A methionine sits on a helix of our target, an Hpt domain protein from Marinomonas spartinae, offering a binder both a flexible, greasy side chain and a backbone to hydrogen-bond with.

Here is the target: MSEIDQNALSSLITMLDKNMVNEVRLVFEQDCQEKMALLEFAWEQQDLATVAEICHALKSSSGNLALLSLSKDFEMLEKAARKAQTEHFPLPNNLNAIKAHVSRALNDLNVYFEQTH

And here is the nanobody we start from: QVQLAESGGGLVQPGGSLRLSCSASGGISSVIVMGWYRQAPGKQRELVASILVALPGFTNYADSVKGRFTISRDNVEKRVYLEMNNLKPEDTAVYYCNALAGRTEYWGQGTQVTVSS

In silico complex, binder last:
């Protein structure tokens, strides 16, 4: 199953055209790599405020590219970090699942935009 | 859950100008693209202009309006403007504000633009 919501992406391309959406994708891929590295560091430090901020940003940028499932995962992780911060307990999750999800999403974007045309 | 409110339509002479405004309210945090479509009598609704909300430099225009129409965005609110210059009789149509939020498109009620001497 593709990590890209095909209907949402089709609507986005209809409104902005495919070349422009590909430019947004390239910006997203670089930003995502940088933020995932920062997320891993903040996670190791249990810097819950920073974890929440990074997840909030990645939720928004993932949504901009029709990665709706990934966007939802970042939303849930953001909420978990803020709850852990407020209630003074460590984060209940590890990063393995979201790292795997990011990898699949980036691969699916690459396949979609590197195909003929 | 997103409500769109349009304004600025009316009657204008050929060569004249109009400015359309559209504001979005309700569940607007998921809105990623806003834009304008138009529908003339007996014709299909067509995209006029669109703008990516998060990255305002990403705009798209129908060929028939390039150089005459400008879409822009209020930085603070989910509000877009369509500045229409050098209007022609063939621009006569009902203009609809449109917003893409996730996989859902939202539409305004339309505002009539009539270009006639």
């Amino acid at each position: 199953m593709s990590e890209i919501d095909q209907n949402a992406l089709s609507s986005l391309i209809t409104m902005l055209d495919k070349n422009m959406v590909n430019e947004v994708r390239l910006v997203f891929e670089q930003d995502c790599q940088e933020k995932m590295a920062l997320l891993e560091f903040a996670w190791e430090q249990q810097d819950l405020a920073t974890v929440a901020e990074i997840c909030h940003a990645l939720k928004s940028s993932s949504g901009n590219l029709a990665l709706l499932s990934l966007s939802k995962d970042f939303e849930m992780l953001e909420k978990a970090a803020r709850k852990a911060q407020t209630e003074h307990f460590p984060l209940p999750n590890n990063l393995n699942a979201i790292k795997a999800h990011v990898s699949r999403a980036l691969n699916d974007l690459n396949v979609y935009f590197e195909q003929t045309h | 859950q997103v409500q769109l409110a349009e304004s600025g339509g009316g009657l204008v002479q050929p060569g004249g100008s109009l400015r359309l405004s559209c504001s979005a309210s309700g569940g607007i945090s998921s809105v990623i693209v806003m834009g304008w479509y138009r529908q003339a009598p007996g014709k299909q609704r067509e995209l006029v202009a669109s703008i990516l909300v998060a990255l305002p430099g990403f705009t798209n225009y129908a060929d028939s309006v390039k150089g005459r129409f400008t879409i822009s965005r209020d930085n603070v609110e989910k509000r877009v403007y369509l500045e229409m210059n050098n209007l022609k009789p063939e621009d006569t149509a009902v203009y609809y504000c449109n917003a893409l939020a996730g996989r859902t498109e939202y539409w305004g009620q339309g505002t009539q633009v009539t270009v006639s001497s």

Numbering runs sequentially along each chain, with no antibody scheme, making that methionine M15. The binder's V33, L47 and S50 gather around it, while CDR2 extends to target V24 and CDR3 to target S11 and L12. Every structure and outcome you'll hear about is computed from models of the interface, and none is measured. Each design makes replacements in the best binder so far, which I'll call the parent sequence.

Let's begin in CDR2 with L55->W and F58->Y. L55 grazes target V24, and F58 rests against target M20, E23 and V24. This variant's predicted affinity for the target is roughly maintained. Its placement is too uncertain to tell us what the larger side chains touch, and the parent sequence stays.

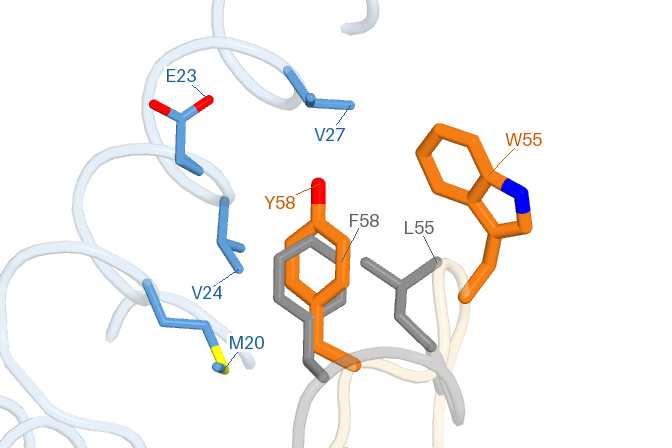
L55->W and F58->Y beside target M20, E23, V24 and V27, with old side chains gray, new ones orange and target residues blue. The close-ups each come from a single predicted structure, whose polar contacts are dashed; the description keeps to bonds found in a majority of the models.

Now take V33->L and S50->D. V33, in CDR1, lies against target M15 and L16, while S50 touches that methionine and hydrogen-bonds to its backbone. As long as this pair is included, the binder is expected to underperform the parent sequence. No reliable structure emerges. Crowding or a buried charge could be responsible, but we can't separate the two.

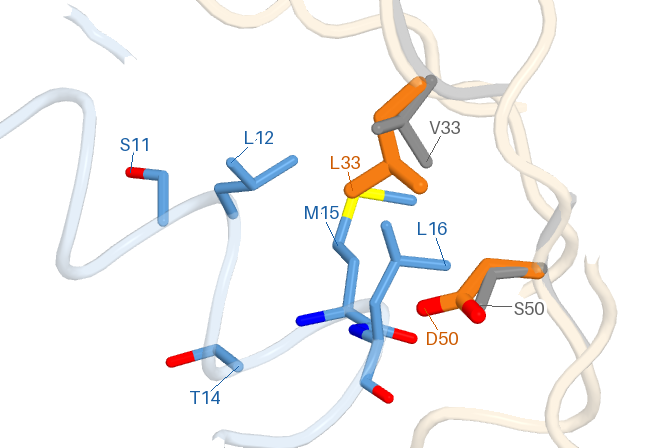
V33->L and S50->D laid onto the earlier pose, near target M15 and L16.

The next design pairs I51->L with F58->Y. I51 only brushes target L16, and F58 covers target M20, E23 and V24. Following these replacements, the nanobody is predicted to bind more weakly. We have no dependable contacts to explain why such conservative changes should matter.

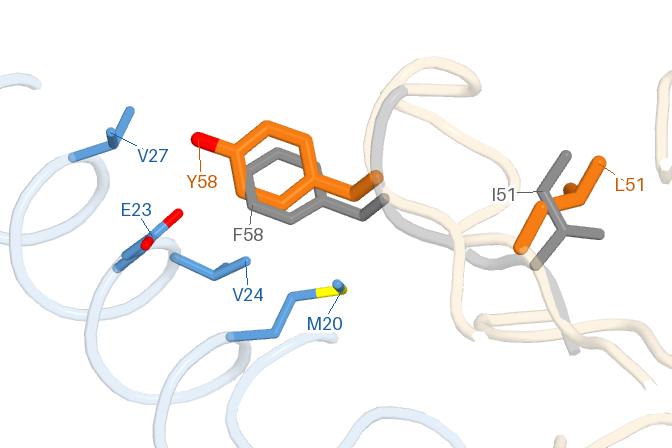
I51->L and F58->Y, with target M20, E23, V24 and V27.

Over in CDR3, G102->F replaces a glycine that just reaches target A8. Grafting it onto the parent sequence loosens the modelled grip. The ring's position is unresolved; perhaps this loop, as it currently sits, has little room for bulk or relies on glycine's flexibility.

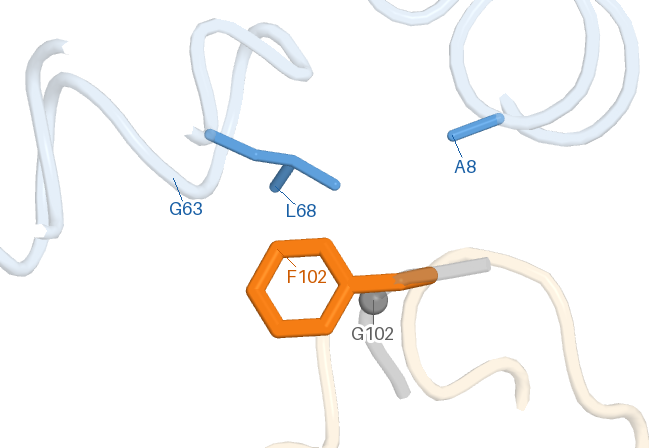
G102->F near target A8, G63 and L68.

Staying in that loop, consider L100->K and R103->N. L100 leans on target S11 and L12, and R103 forms a salt bridge with target D5. For this variant, the computed strength of binding shrinks. The binder can't be placed with confidence, but putting charge on a greasy contact and removing an ion pair are both plausible costs.

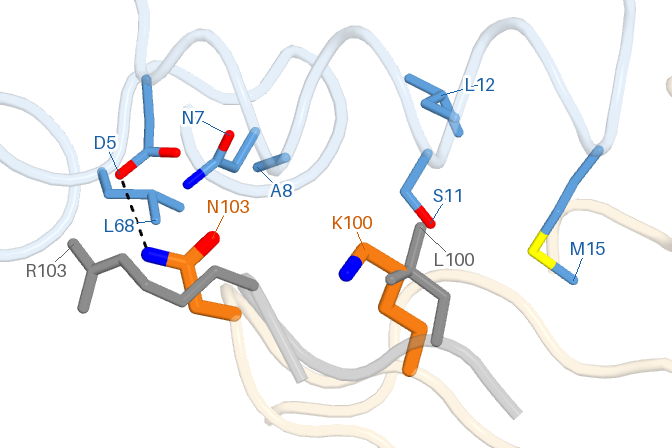
L100->K and R103->N among target D5, S11, L12, M15 and L68.

What about F58->Y alone, adding a hydroxyl to the ring that meets target M20, E23 and V24? Predicted affinity stays about level, so the parent sequence stands. Tyrosine still covers target M20 and V24, suggesting either ring serves. That also hints that I51->L, alone or in combination, contributed to the earlier loss.

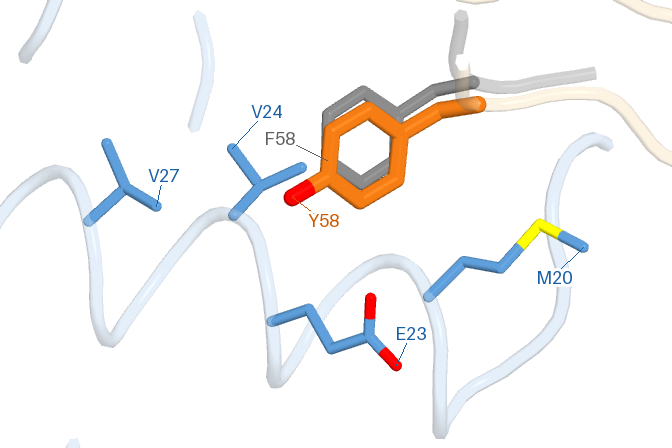
F58->Y beside target M20, E23, V24 and V27.

We turn to CDR1 and I32->F, where the isoleucine skims target L12, G63 and N64. With this replacement included, the binder is expected to outbind the parent sequence. Phenylalanine settles against target L12, V24 and N64, probably filling space that isoleucine leaves open. Binder N98 also picks up target M15, and binder R103 reaches target L68. We carry F32 forward.

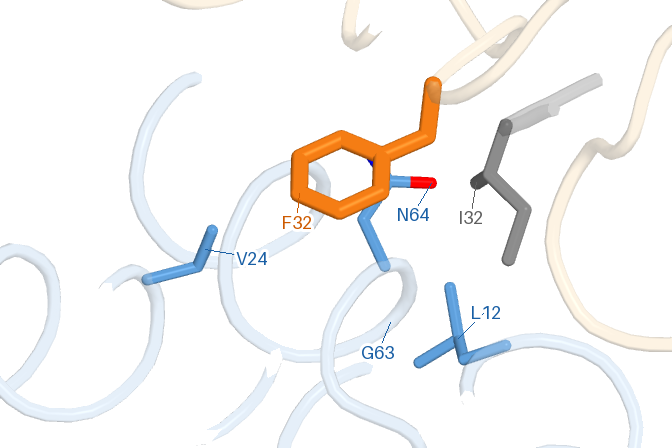
I32->F among target L12, V24, G63 and N64.

Next, S50->G removes the side chain that touches target M15 and hydrogen-bonds to its backbone. Following this replacement, the nanobody is predicted to bind more strongly. Glycine itself hardly meets the target, but binder L47 now contacts target T14, and binder N60 bonds to the backbone of T14 and presses on M15. Giving up one bond apparently lets the neighbours fit better. G50 joins the parent sequence.

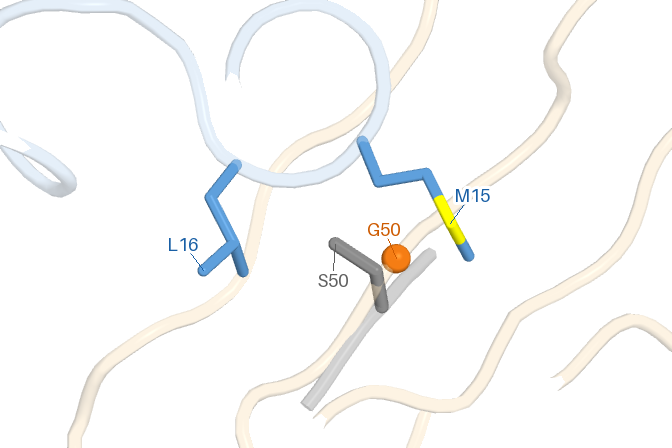
S50->G beside target M15 and L16.

T104->G changes a CDR3 residue with no lasting target contact. Grafting it onto the parent sequence improves the predicted grip, and we keep it. Glycine makes no steady contact either, but next door R103 gains a hydrogen bond to target S71. A freer backbone may help the arginine find its place.

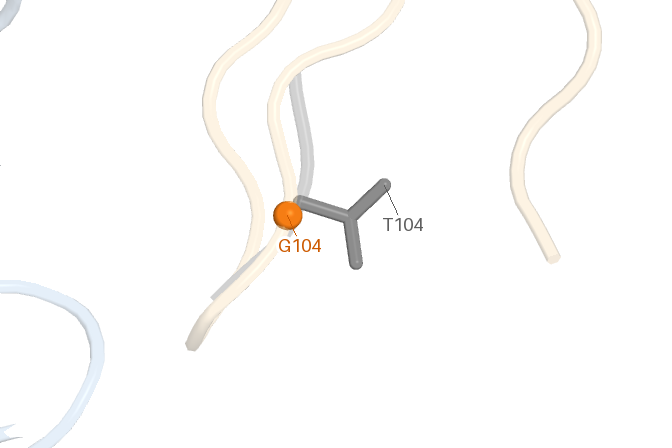
T104->G, with no target residue near enough to draw.

Back in CDR2, L52->W enlarges a residue that rests on target L16. For this variant, the computed strength of binding shrinks sharply. There is no trustworthy pose to inspect, so I can only suggest that the indole ring lacks room among its present neighbours.

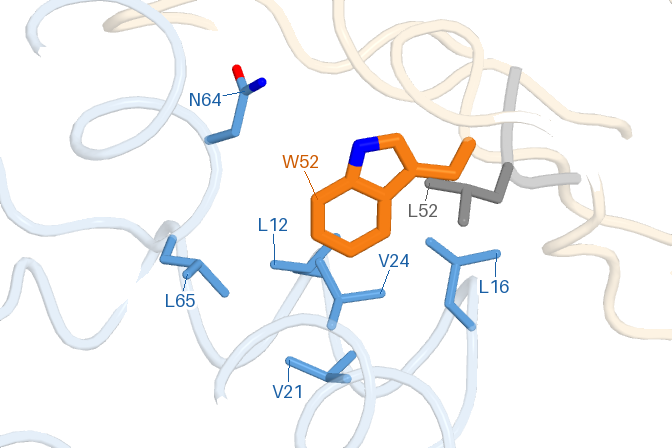
L52->W among target L12, L16, V21, V24, N64 and L65.

Now R103->Q. By this point the arginine lies along target L68 and S71, hydrogen-bonds to S71 and forms a salt bridge with target E75. The variant's predicted affinity decreases greatly. Glutamine finds no steady partner, and although some packing appears elsewhere, binder Y37 and L47 let go of target T14. Arginine's reach and positive charge seem to anchor this edge.

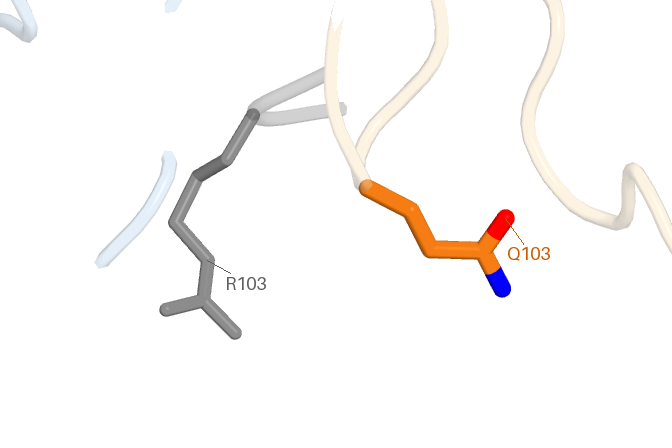
R103->Q, with the old binder laid onto the new pose and no target residue close enough to draw.

Our next design combines F32->V and G35->N. F32 sits against target L12, V24 and N64, while G35 lightly touches target M15. As long as both are included, the binder is expected to fall far below the parent sequence. The geometry is uncertain: losing the ring may leave a gap, and asparagine may crowd the methionine.

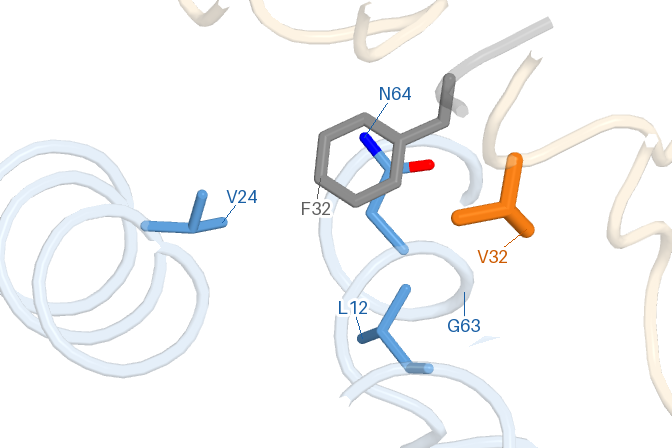
F32->V near target L12, V24, G63 and N64.

Then come I51->L and T59->R, at positions that graze target L16 and M20 respectively. Following these replacements, the nanobody is predicted to bind more strongly, and both enter the parent sequence. The new side chains remain just as peripheral, and binder N60 loses its hydrogen bond to target M15, so the contacts don't explain the gain.

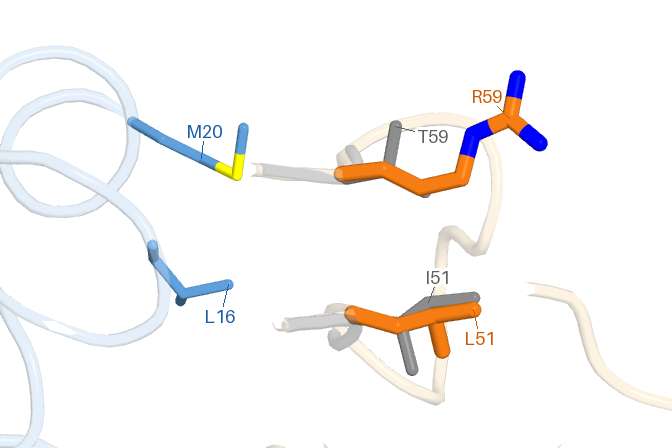
I51->L and T59->R, with target L16 and M20.

Consider A101->S with G102->L. A101 brushes target N64, and the backbone of G102 hydrogen-bonds to it. Grafting the pair onto the parent sequence greatly loosens the modelled grip. Serine skims target L68 and leucine meets target L68 and K72, but the bond to N64 is gone, as are the contacts of binder L47 and N60 with target T14. The new packing may not repay those losses.

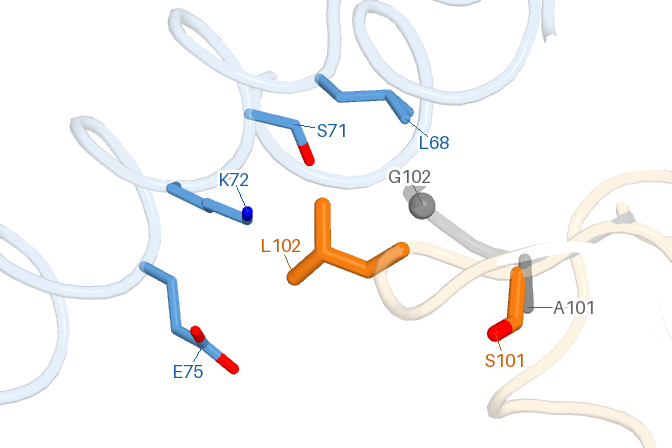
A101->S and G102->L near target L68, S71, K72 and E75, with the old binder laid onto the new pose.

Here is a broader design: G50->W, F58->L, G102->Y and R103->E. G50 lies just by target M15, F58 covers target M20, and G102 bonds to target N64. R103 runs along target L68, S71 and K72 and pairs with E75. For this variant, predicted binding strength shrinks drastically. Without a credible pose we can't assign blame, though glutamate could repel target E75 and tryptophan could crowd M15.

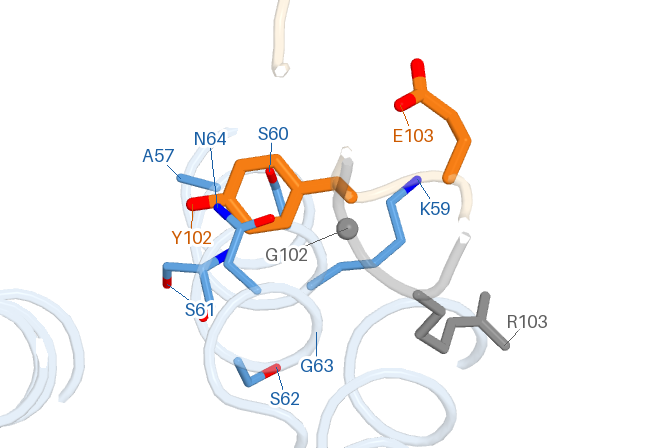
R103->E and G102->Y laid onto the earlier pose, with target K59, S60, G63 and N64.

Another broad design brings S29->D, V33->A, L52->W and G102->L. S29 has no steady partner, V33 touches target M15 and L16, L52 also meets L16, and G102 has its backbone bond to target N64. The variant's predicted affinity increases, and it becomes the parent sequence.

The pose shifts. W52 now nestles among target L12, L16, M20, V21, V24 and N64, hydrogen-bonding to the backbone of N64. L102 lies on target L68, S71 and K72, A33 makes only glancing contact, and D29 has no steady partner. Binder F32 gives up target L12, V24 and N64 and gains G63. Remember that W52 and L102 each appeared in designs that fared very poorly. Perhaps trimming V33 makes room for the indole, but no design isolates that idea.

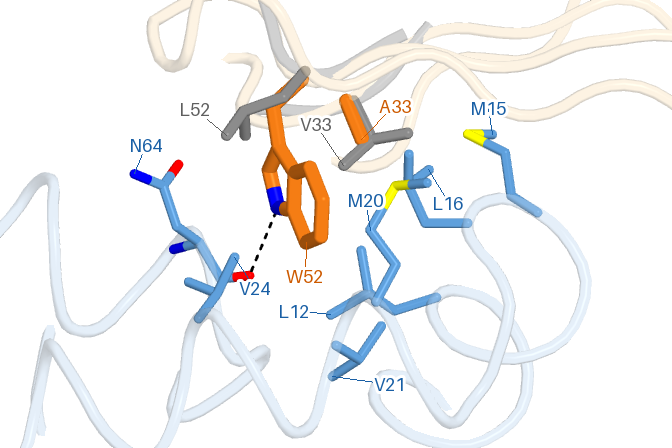
L52->W and V33->A among target L12, M15, L16, M20, V21, V24 and N64, with the old binder laid onto the new pose.

F32->I now restores the starting residue, removing a ring that rests on target G63 and L68. With isoleucine included, the binder is expected to underperform the parent sequence by a wide margin. It touches target G63, N64 and A66 but misses L68, while binder W52 and L55 both lose packing against target N64. The ring probably helps hold CDR2 in position as well as making its own contacts.

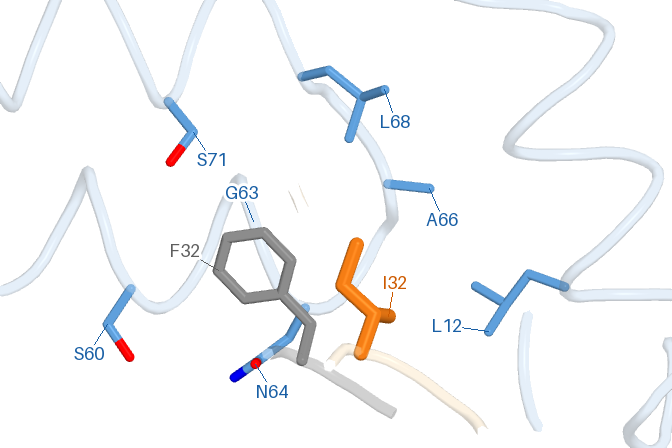
F32->I near target G63, N64, A66 and L68.

Take S30->T, F32->V, L100->M and R103->Y together. S30 hydrogen-bonds to target K59, F32 covers target G63 and L68, and L100 meets target S11, L12 and M15. R103 pairs with target E75, close to the like-charged K79. Following these replacements, the nanobody is predicted to bind far more weakly. The hydrogen bond and salt bridge vanish, valine sits on target G63 and N64, M100 misses target M15, and tyrosine rests on target L68. Several losses may be adding up.

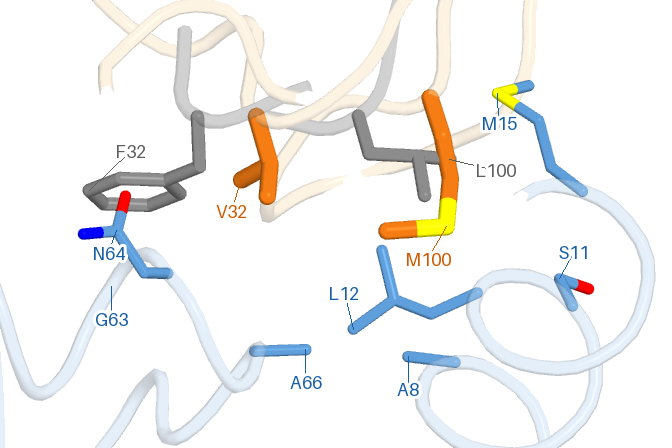
F32->V and L100->M among target S11, L12, M15, G63 and N64.

Now try S30->D, F32->I, A54->G and L102->P. S30 and F32 have the partners we just met, A54 grazes target S60, and L102 spans target L68, S71 and K72. Grafting this set onto the parent sequence loosens the predicted grip. Aspartate fails to engage target K59, isoleucine moves to target N64 and A66, and glycine only brushes N64. Proline scarcely reaches target L68, and binder R103 loses its salt bridge, possibly because proline reshapes the loop.

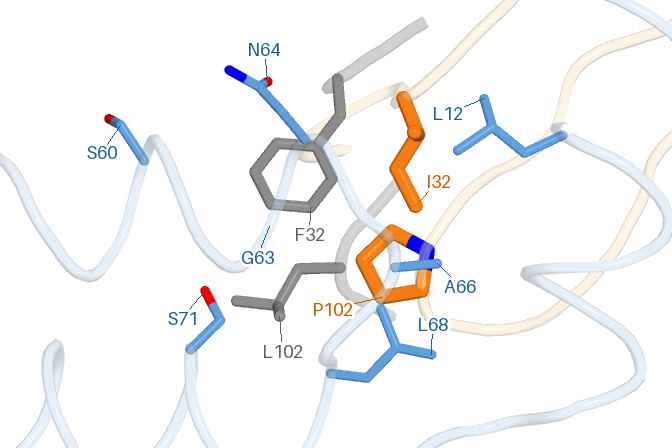
F32->I and L102->P near target G63, N64, A66, L68 and S71.

So the best design overall carries S29->D, I32->F, V33->A, S50->G, I51->L, L52->W, T59->R, G102->L and T104->G. It is predicted to bind far better than the start, with a confidently modelled interface.

Here is its sequence: QVQLAESGGGLVQPGGSLRLSCSASGGIDSVFAMGWYRQAPGKQRELVAGLWVALPGFRNYADSVKGRFTISRDNVEKRVYLEMNNLKPEDTAVYYCNALALRGEYWGQGTQVTVSS

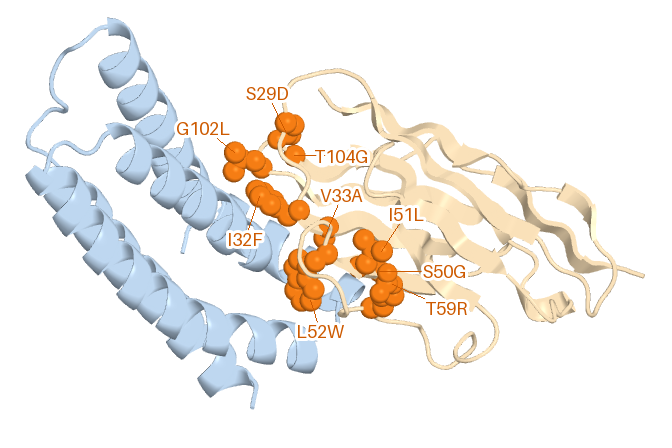
The whole final complex, with the target pale blue, the binder pale orange and side chains that differ from the start as orange spheres.

What does this target want from a binder? The predictions favor a tryptophan at binder position 52, filling the largely hydrophobic patch formed by target L12, L16, M20, V21, V24 and N64, though only in the company of other replacements, including a small residue at 33. They favor phenylalanine at 32 over isoleucine, and accept phenylalanine or tyrosine at 58 against target M20 and V24. Around target M15 they prefer glycine at 50, leaving the contacts to binder L47, N60, N98 and L100.

At the edges, the models favor arginine at 103 facing target E75, with a flexible glycine beside it. In the shifted pose, leucine at 102 covers target L68, and serine at 30 bonds to target K59. The predictions discourage removing the ring at 32 or the positive charge at 103 and, more tentatively, placing bulk or charge at 50, lysine at 100 or proline at 102. They also caution against adding a large side chain at 52 or 102 without considering whether its neighbours can make room.